The binder covers a largely helical patch on an orphan protein from Pseudoalteromonas, where hydrophobic and aromatic side chains lie among polar and charged ones. It is an 84-residue minibinder, and it meets this surface with its first and third helices. All structures and binding effects described here come from computation, and none has been measured in a laboratory.

Target sequence: MNQAVLFNDDVSFDAQLQQLTFSAMANGQLIQCVIELTNFKLANKNEALVYFQLYKFDYEELAEQLIEDEEYDDNGLIVITQEF

Starting binder, which is the first working design: MPRRRRRRELRLLERKKEQLIRMVRDVNRYFNQEDLVDIDEFVDDAIKAIAQTKDLAELEAVRRRVFATFLLRARRVQRRRRRR

Computed backbone of the complex, before any changes:
């Protein structure tokens, strides 16, 4: 089933968890996508925004594939563990 | 078989280049309020380096270098905002 996935420009960063969060609209639903970083540490929101900006299309492509494959976690989130 | 895989790889490379150039230009707008002259030069150099890459591994090396440069700029901006 072909579904349009539209990503919002709403990235946020949690420095303690080292997570970036952004949302998408798919199938009329708001879907939260979380990037979990384990191998390097972003010190603050500005660094996180630069990182996300430079890898945005790669992360959106991963999220779109996971949404298409219906790989939601137990909380309904799309969780991305790929680091670049 | 290798020719079809090579042609597909080259198409992917050119798509990734175009995407990264767009992202680099957008990051430049993010920093223009703080350090206009220096960031414009870095963006121009990054775009040239991206355009000259010949495979995906080379492109990823350039992206990491661009990320490191912008990360240093983000850290400088953040430290200035925290001065008393």
């Amino acid at each position: 089933m072909n579904q349009a996935v539209l990503f919002n420009d709403d990235v946020s960063f949690d420095a303690q968890l080292q997570q970036l969060t952004f949302s998408a609209m798919a199938n009329g639903q708001l879907i939260q996508c979380v990037i979990e970083l384990t191998n390097f540490k972003l010190a603050n929101k500005n660094e996180a925004l630069v990182y996300f900006q430079l890898y945005k299309f790669d992360y959106e492509e991963l999220a779109e594939q996971l949404i298409e494959d219906e790989e939601y976690d137990d909380n309904g989130l799309i969780v991305i563990t790929q680091e670049f | 078989m290798p020719r079809r895989r090579r042609r597909r790889e080259l198409r992917l490379l050119e798509r990734k280049k175009e995407q990264l150039i767009r992202m680099v230009r957008d990051v430049n707008r993010y920093f223009n309020q703080e350090d206009l002259v220096d960031i414009d030069e870095f963006v121009d150099d990054a775009i040239k380096a991206i355009a000259q890459t010949k495979d995906l591994a080379e492109l990823e090396a350039v992206r990491r270098r661009v990320f490191a440069t912008f990360l240093l700029r983000a850290r400088r901006v953040q430290r200035r905002r925290r001065r008393r």

## L20M

Q: What happens when L20M puts a flexible methionine in the binder's first helix?

A: The design performs about the same in silico as the working design, which stays in place. Leu20 only grazes the target's Leu54, and Met20 finds no lasting partner, so there seems to be little contact to lose.

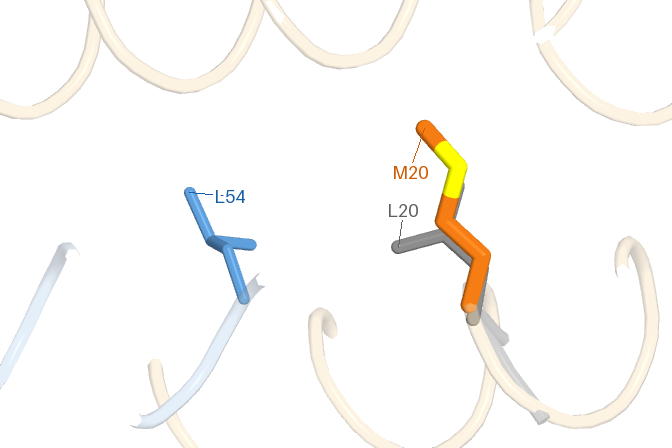
L20M is shown near the target's Leu54, with the old side chain in gray, the new one in orange and target residues in blue. Each close-up shows one of several predicted models, with close polar atoms joined by dashes; the text goes by what most predictions agree on, which may be fewer bonds.

## R64H

Q: How does R64H, in the binder's third helix, compare?

A: It outperforms the working design in silico and is carried forward. Arg64 merely brushes the target's Tyr55 and Phe84, whereas His64 hydrogen-bonds to Tyr55 and rests against Phe84. A compact ring with polar nitrogens plausibly suits these aromatic neighbors better than a long, charged chain does.

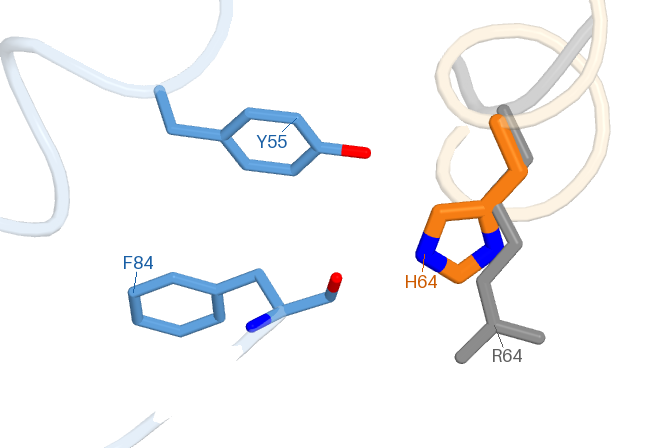
R64H is shown with the target's Tyr55 and Phe84.

## K16I

Q: What follows when K16I replaces a charge in the first helix with a branched hydrocarbon?

A: The design underperforms badly in silico and is set aside. Lys16 forms a salt bridge with the target's Asp58, which isoleucine cannot do. The variant has no reliable predicted binding arrangement, so blaming the lost bridge remains an inference.

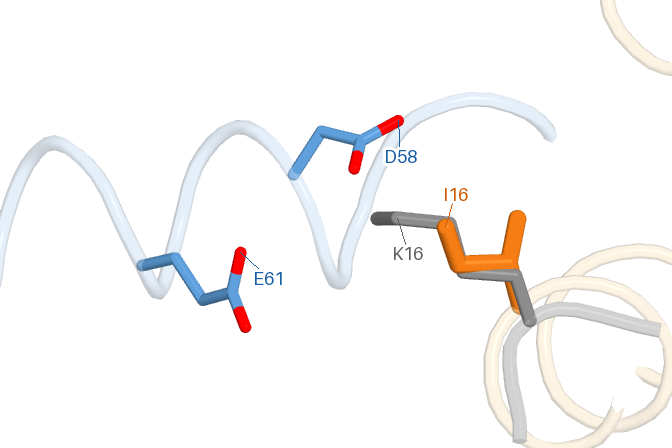
K16I is overlaid on the earlier design's pose, beside the target's Asp58 and Glu61.

## A74V

Q: Does A74V, a small enlargement in the third helix, make a difference?

A: Yes, this design outperforms the working design in silico and takes its place. Ala74 has no consistent contact, while Val74 just reaches the target's Asn46, Glu47 and Val50. The extra methyl groups may fill a little space at the interface, though such light contacts are only a partial explanation.

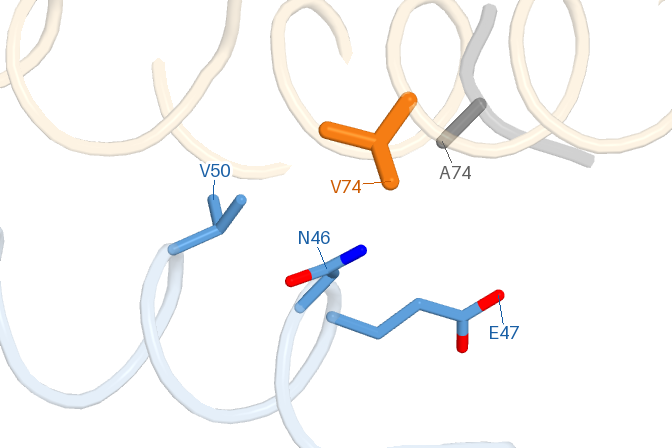
A74V is shown with the target's Asn46, Glu47 and Val50.

## V27M

Q: And if V27M lengthens a hydrophobic side chain in the first helix?

A: In silico the design underperforms by a wide margin, so valine stays. Val27 lightly touches the target's Gln53, and with Met27 the complex cannot be modelled with confidence. The longer chain may lack room, but there are no dependable new contacts to confirm this.

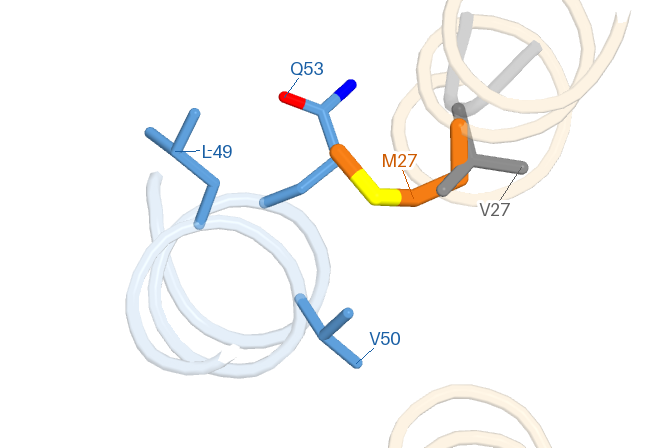
V27M is overlaid on the earlier design's pose, near the target's Leu49, Val50 and Gln53.

## R75H

Q: What does R75H do toward the end of the third helix?

A: It greatly underperforms the working design in silico and is dropped. Arg75 lies along the target's Glu47 and forms a salt bridge with it. Histidine is shorter and mostly uncharged, so it probably cannot supply that pairing, and the variant's placement on the target is uncertain.

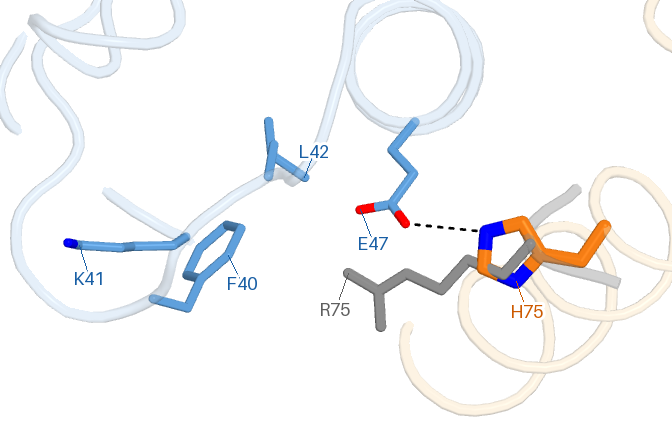
R75H is shown with the target's Phe40, Lys41, Leu42 and Glu47.

## R75Y

Q: How does a larger ring fare at the same position, in R75Y?

A: This design also underperforms severely in silico, and Arg75 remains. Tyrosine offers bulk and a hydroxyl group but no positive charge for the target's Glu47, and again no trustworthy complex emerges. Together, the two substitutions suggest that this site needs arginine's charge, its flexible reach, or both.

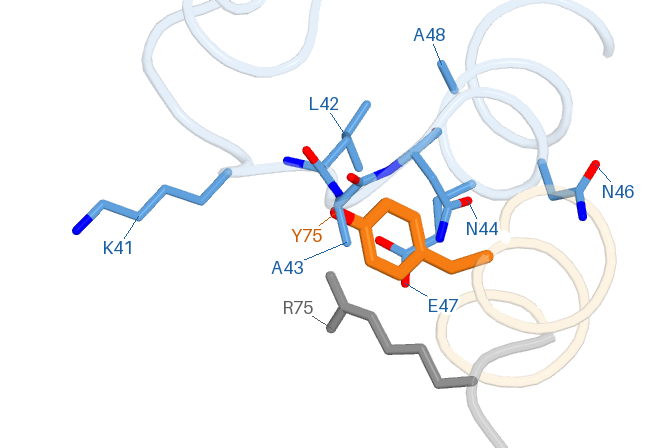
R75Y is overlaid on the earlier design's pose, among target residues including Lys41, Asn44 and Glu47.

## K16R

Q: What comes of exchanging one positive side chain for another with K16R?

A: The result in silico is roughly level with the working design, which keeps lysine. Arg16 preserves the salt bridge to the target's Asp58, also pairs with Glu61 and leans on Phe57. Either basic residue appears to suit this acidic spot, and the added contacts bring no clear predicted benefit.

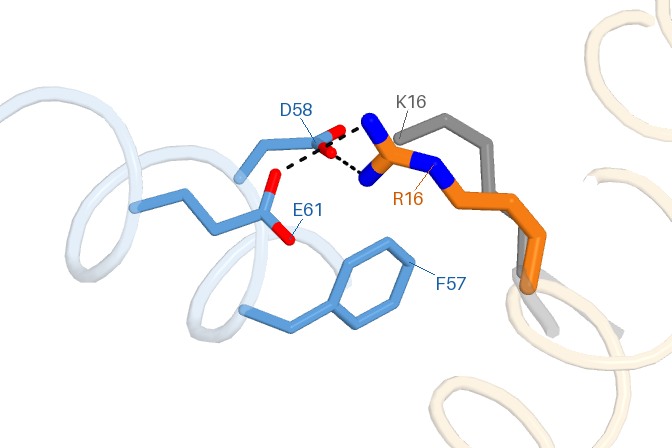
K16R is shown with the target's Phe57, Asp58 and Glu61.

## F67V

Q: What is the effect of F67V, midway along the third helix?

A: The design falls far behind, underperforming in silico, and is not kept. Phe67 spreads across the target's Phe40, Val50, Tyr51, Leu54 and Tyr55, while Val67 reaches only Leu54 and Tyr55. The binder's Leu20 and Val66 also lose touch with Leu54. Valine is hydrophobic but apparently too small to cover this broad, greasy surface.

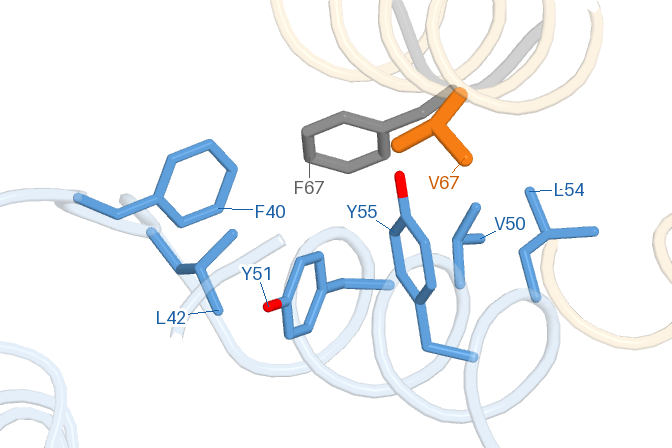
F67V is shown with target residues including Phe40, Val50, Tyr51, Leu54 and Tyr55.

## M23S and Q78M

Q: What happens when M23S in the first helix comes together with Q78M in the third?

A: The pair strongly outperforms the working design in silico, and both changes are carried forward. Met23 lies against the target's Gln53, Lys56 and Phe57, with a backbone hydrogen bond involving Gln53. The much smaller Ser23 hydrogen-bonds to the backbone of Gln53 and nestles against Leu54. Meanwhile, Gln78 gives up a hydrogen bond to the target's Asn44, and Met78 settles against Asn46.

Serine may let the helices sit more snugly, and methionine may add useful packing at the edge. Neither change is tested alone, so the credit belongs to the pair.

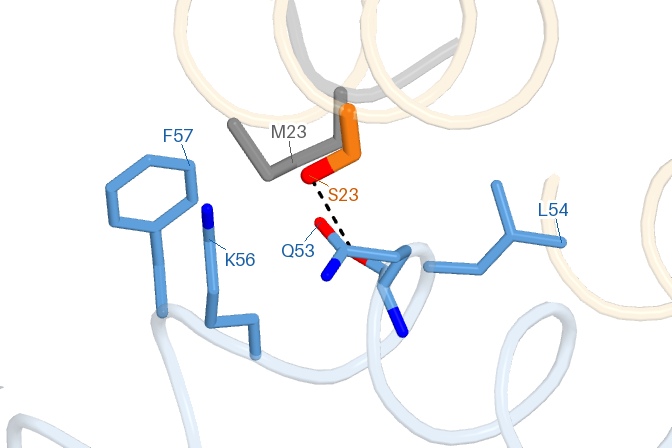
M23S is shown with the target's Gln53, Leu54, Lys56 and Phe57.

## D26I and F67V

Q: How does the new working design respond to D26I, in the first helix, combined with F67V?

A: The combination underperforms in silico, and neither change is adopted. Asp26 has a salt bridge to the target's Lys56, which Ile26 trades for contact with Gln53. Val67 again misses the target's Val50 and Tyr51. The drop is milder than with F67V alone, but the working design has changed since then, so this does not show that Ile26 helps.

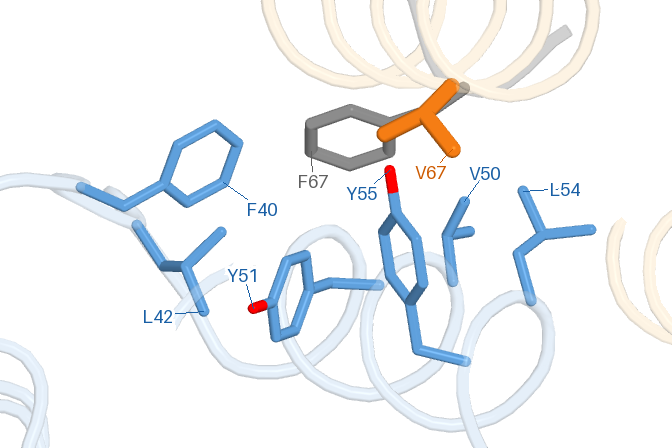
F67V is shown with target residues including Val50, Tyr51, Leu54 and Tyr55.

## R63Q

Q: What if R63Q makes a charged residue in the third helix neutral?

A: In silico the design neither outperforms nor underperforms to any clear degree, and arginine stays. Like Arg63, Gln63 hydrogen-bonds to the backbone of the target's Leu54 and lies against Tyr55. The salt bridge to the target's Asp58 becomes a hydrogen bond. Reach and hydrogen bonding seem to matter more here than charge.

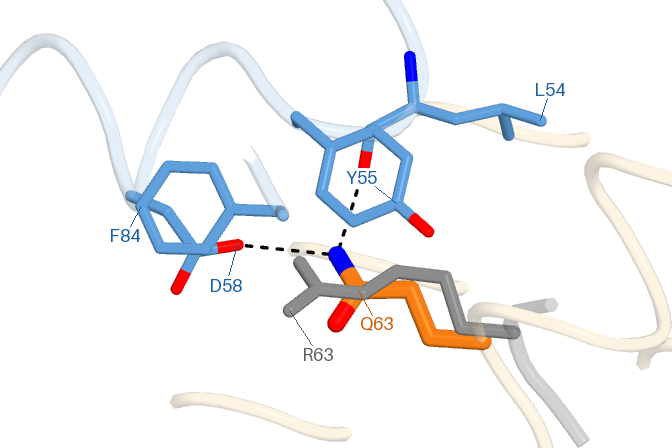
R63Q is shown with the target's Leu54, Tyr55, Asp58 and Phe84.

## F67S

Q: Where does F67S, with its small polar side chain, leave the design?

A: It underperforms heavily in silico and is discarded. Phe67 covers the target's Val50, Tyr51, Leu54 and Tyr55, but Ser67 only skims the last two. As with F67V, the binder's Leu20 and Val66 lose contact with Leu54. The ring probably both buries target surface and helps seat the binder residues around it.

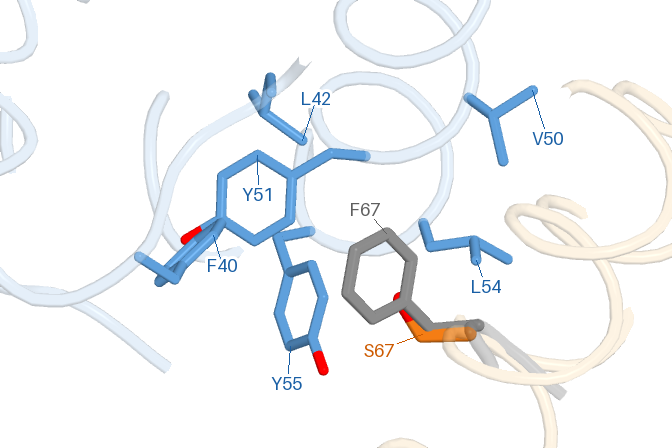
F67S is shown with target residues including Val50, Tyr51, Leu54 and Tyr55.

## V24I

Q: Does one extra carbon in the first helix matter, as in V24I?

A: It does: the design underperforms in silico, and valine is retained. Both side chains make only glancing contact with the target's Leu54, which does not explain the result. Elsewhere, the binder's Leu20 loses Leu54, and its Phe31 and Met78 lose the target's Asn46, although its Tyr30 gains a hydrogen bond there. The added bulk may shift how the helices sit.

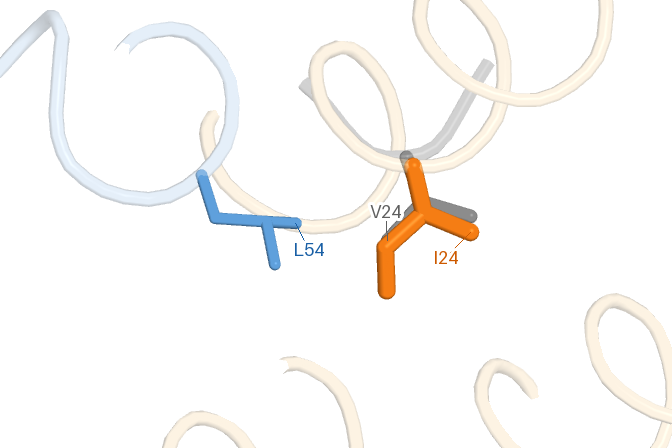
V24I is shown beside the target's Leu54.

## R15M

Q: What does R15M bring to the early part of the first helix?

A: Performance in silico is essentially unchanged, and so is the working design. Arg15 forms a salt bridge with the target's Glu61, while Met15 has no persistent target contact. The bridge appears dispensable, perhaps because the binder's Lys16 can also pair with Glu61.

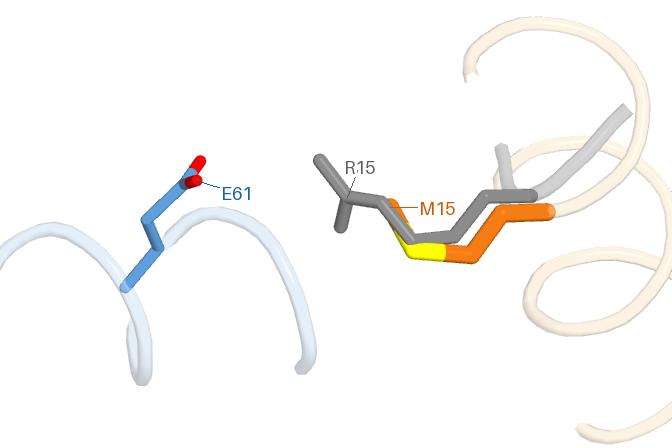
R15M is shown with the target's Glu61.

## K16E

Q: How does reversing the neighboring charge with K16E turn out?

A: The design underperforms the working design in silico, so lysine is kept. Lys16 bridges to the target's Asp58 and Glu61, whereas Glu16 puts a negative charge near both, where repulsion is expected. This fits a preference for a basic residue. Charge alone does not explain why isoleucine causes the larger drop, though that change is made on an earlier working design.

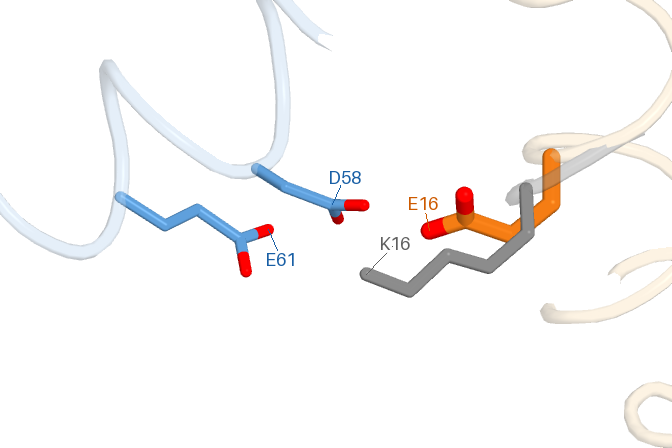
K16E is shown with the target's Asp58 and Glu61.

## R22I

Q: What results when R22I swaps a basic residue in the first helix for a hydrophobic one?

A: The two designs are about even in silico, and the change is not taken up. Arg22 and Ile22 both rest on the target's Phe57. Arginine's chain has a hydrocarbon stretch of its own, so either residue can plausibly provide the nonpolar surface that this ring meets.

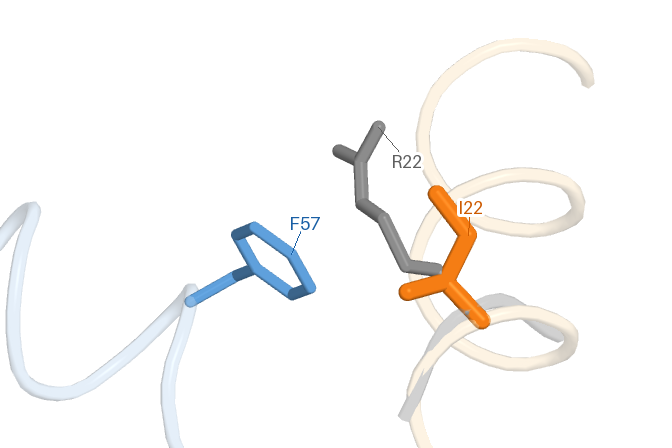
R22I is shown with the target's Phe57.

## What this target wants from a binder

The best design carries R64H, A74V, M23S and Q78M. It far outperforms the starting design in silico, and its interface is predicted with confidence.

Final binder: MPRRRRRRELRLLERKKEQLIRSVRDVNRYFNQEDLVDIDEFVDDAIKAIAQTKDLAELEAVRHRVFATFLLRVRRVMRRRRRR

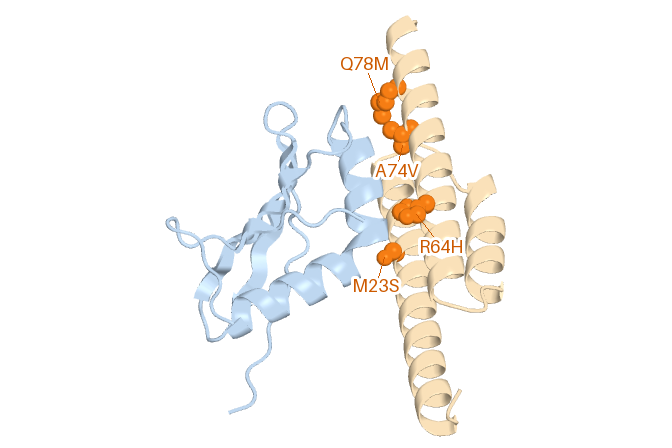
The whole final complex is shown with the target in pale blue, the binder in pale orange and the side chains that differ from the start as orange spheres.

At the center, the predictions favor a large aromatic side chain at binder position 67, covering the target's Val50, Tyr51, Leu54 and Tyr55. On either side they favor positive charges: lysine or arginine at binder position 16 for the target's Asp58 and Glu61, and the binder's Arg75 for the target's Glu47.

Around these anchors, the modelled interface prefers the binder's His64 beside the target's Tyr55, a valine at binder position 74 near the target's Asn46, and the binder's Ser23 and Met78 taken as a pair. Binder positions 15, 20 and 22 tolerate the hydrophobic replacements tried, and position 63 accepts a glutamine that preserves its hydrogen bonding.

The predictions argue against shrinking the binder's Phe67, replacing its Arg75 with histidine or tyrosine, removing or reversing the charge of its Lys16, and enlarging its Val24 or Val27.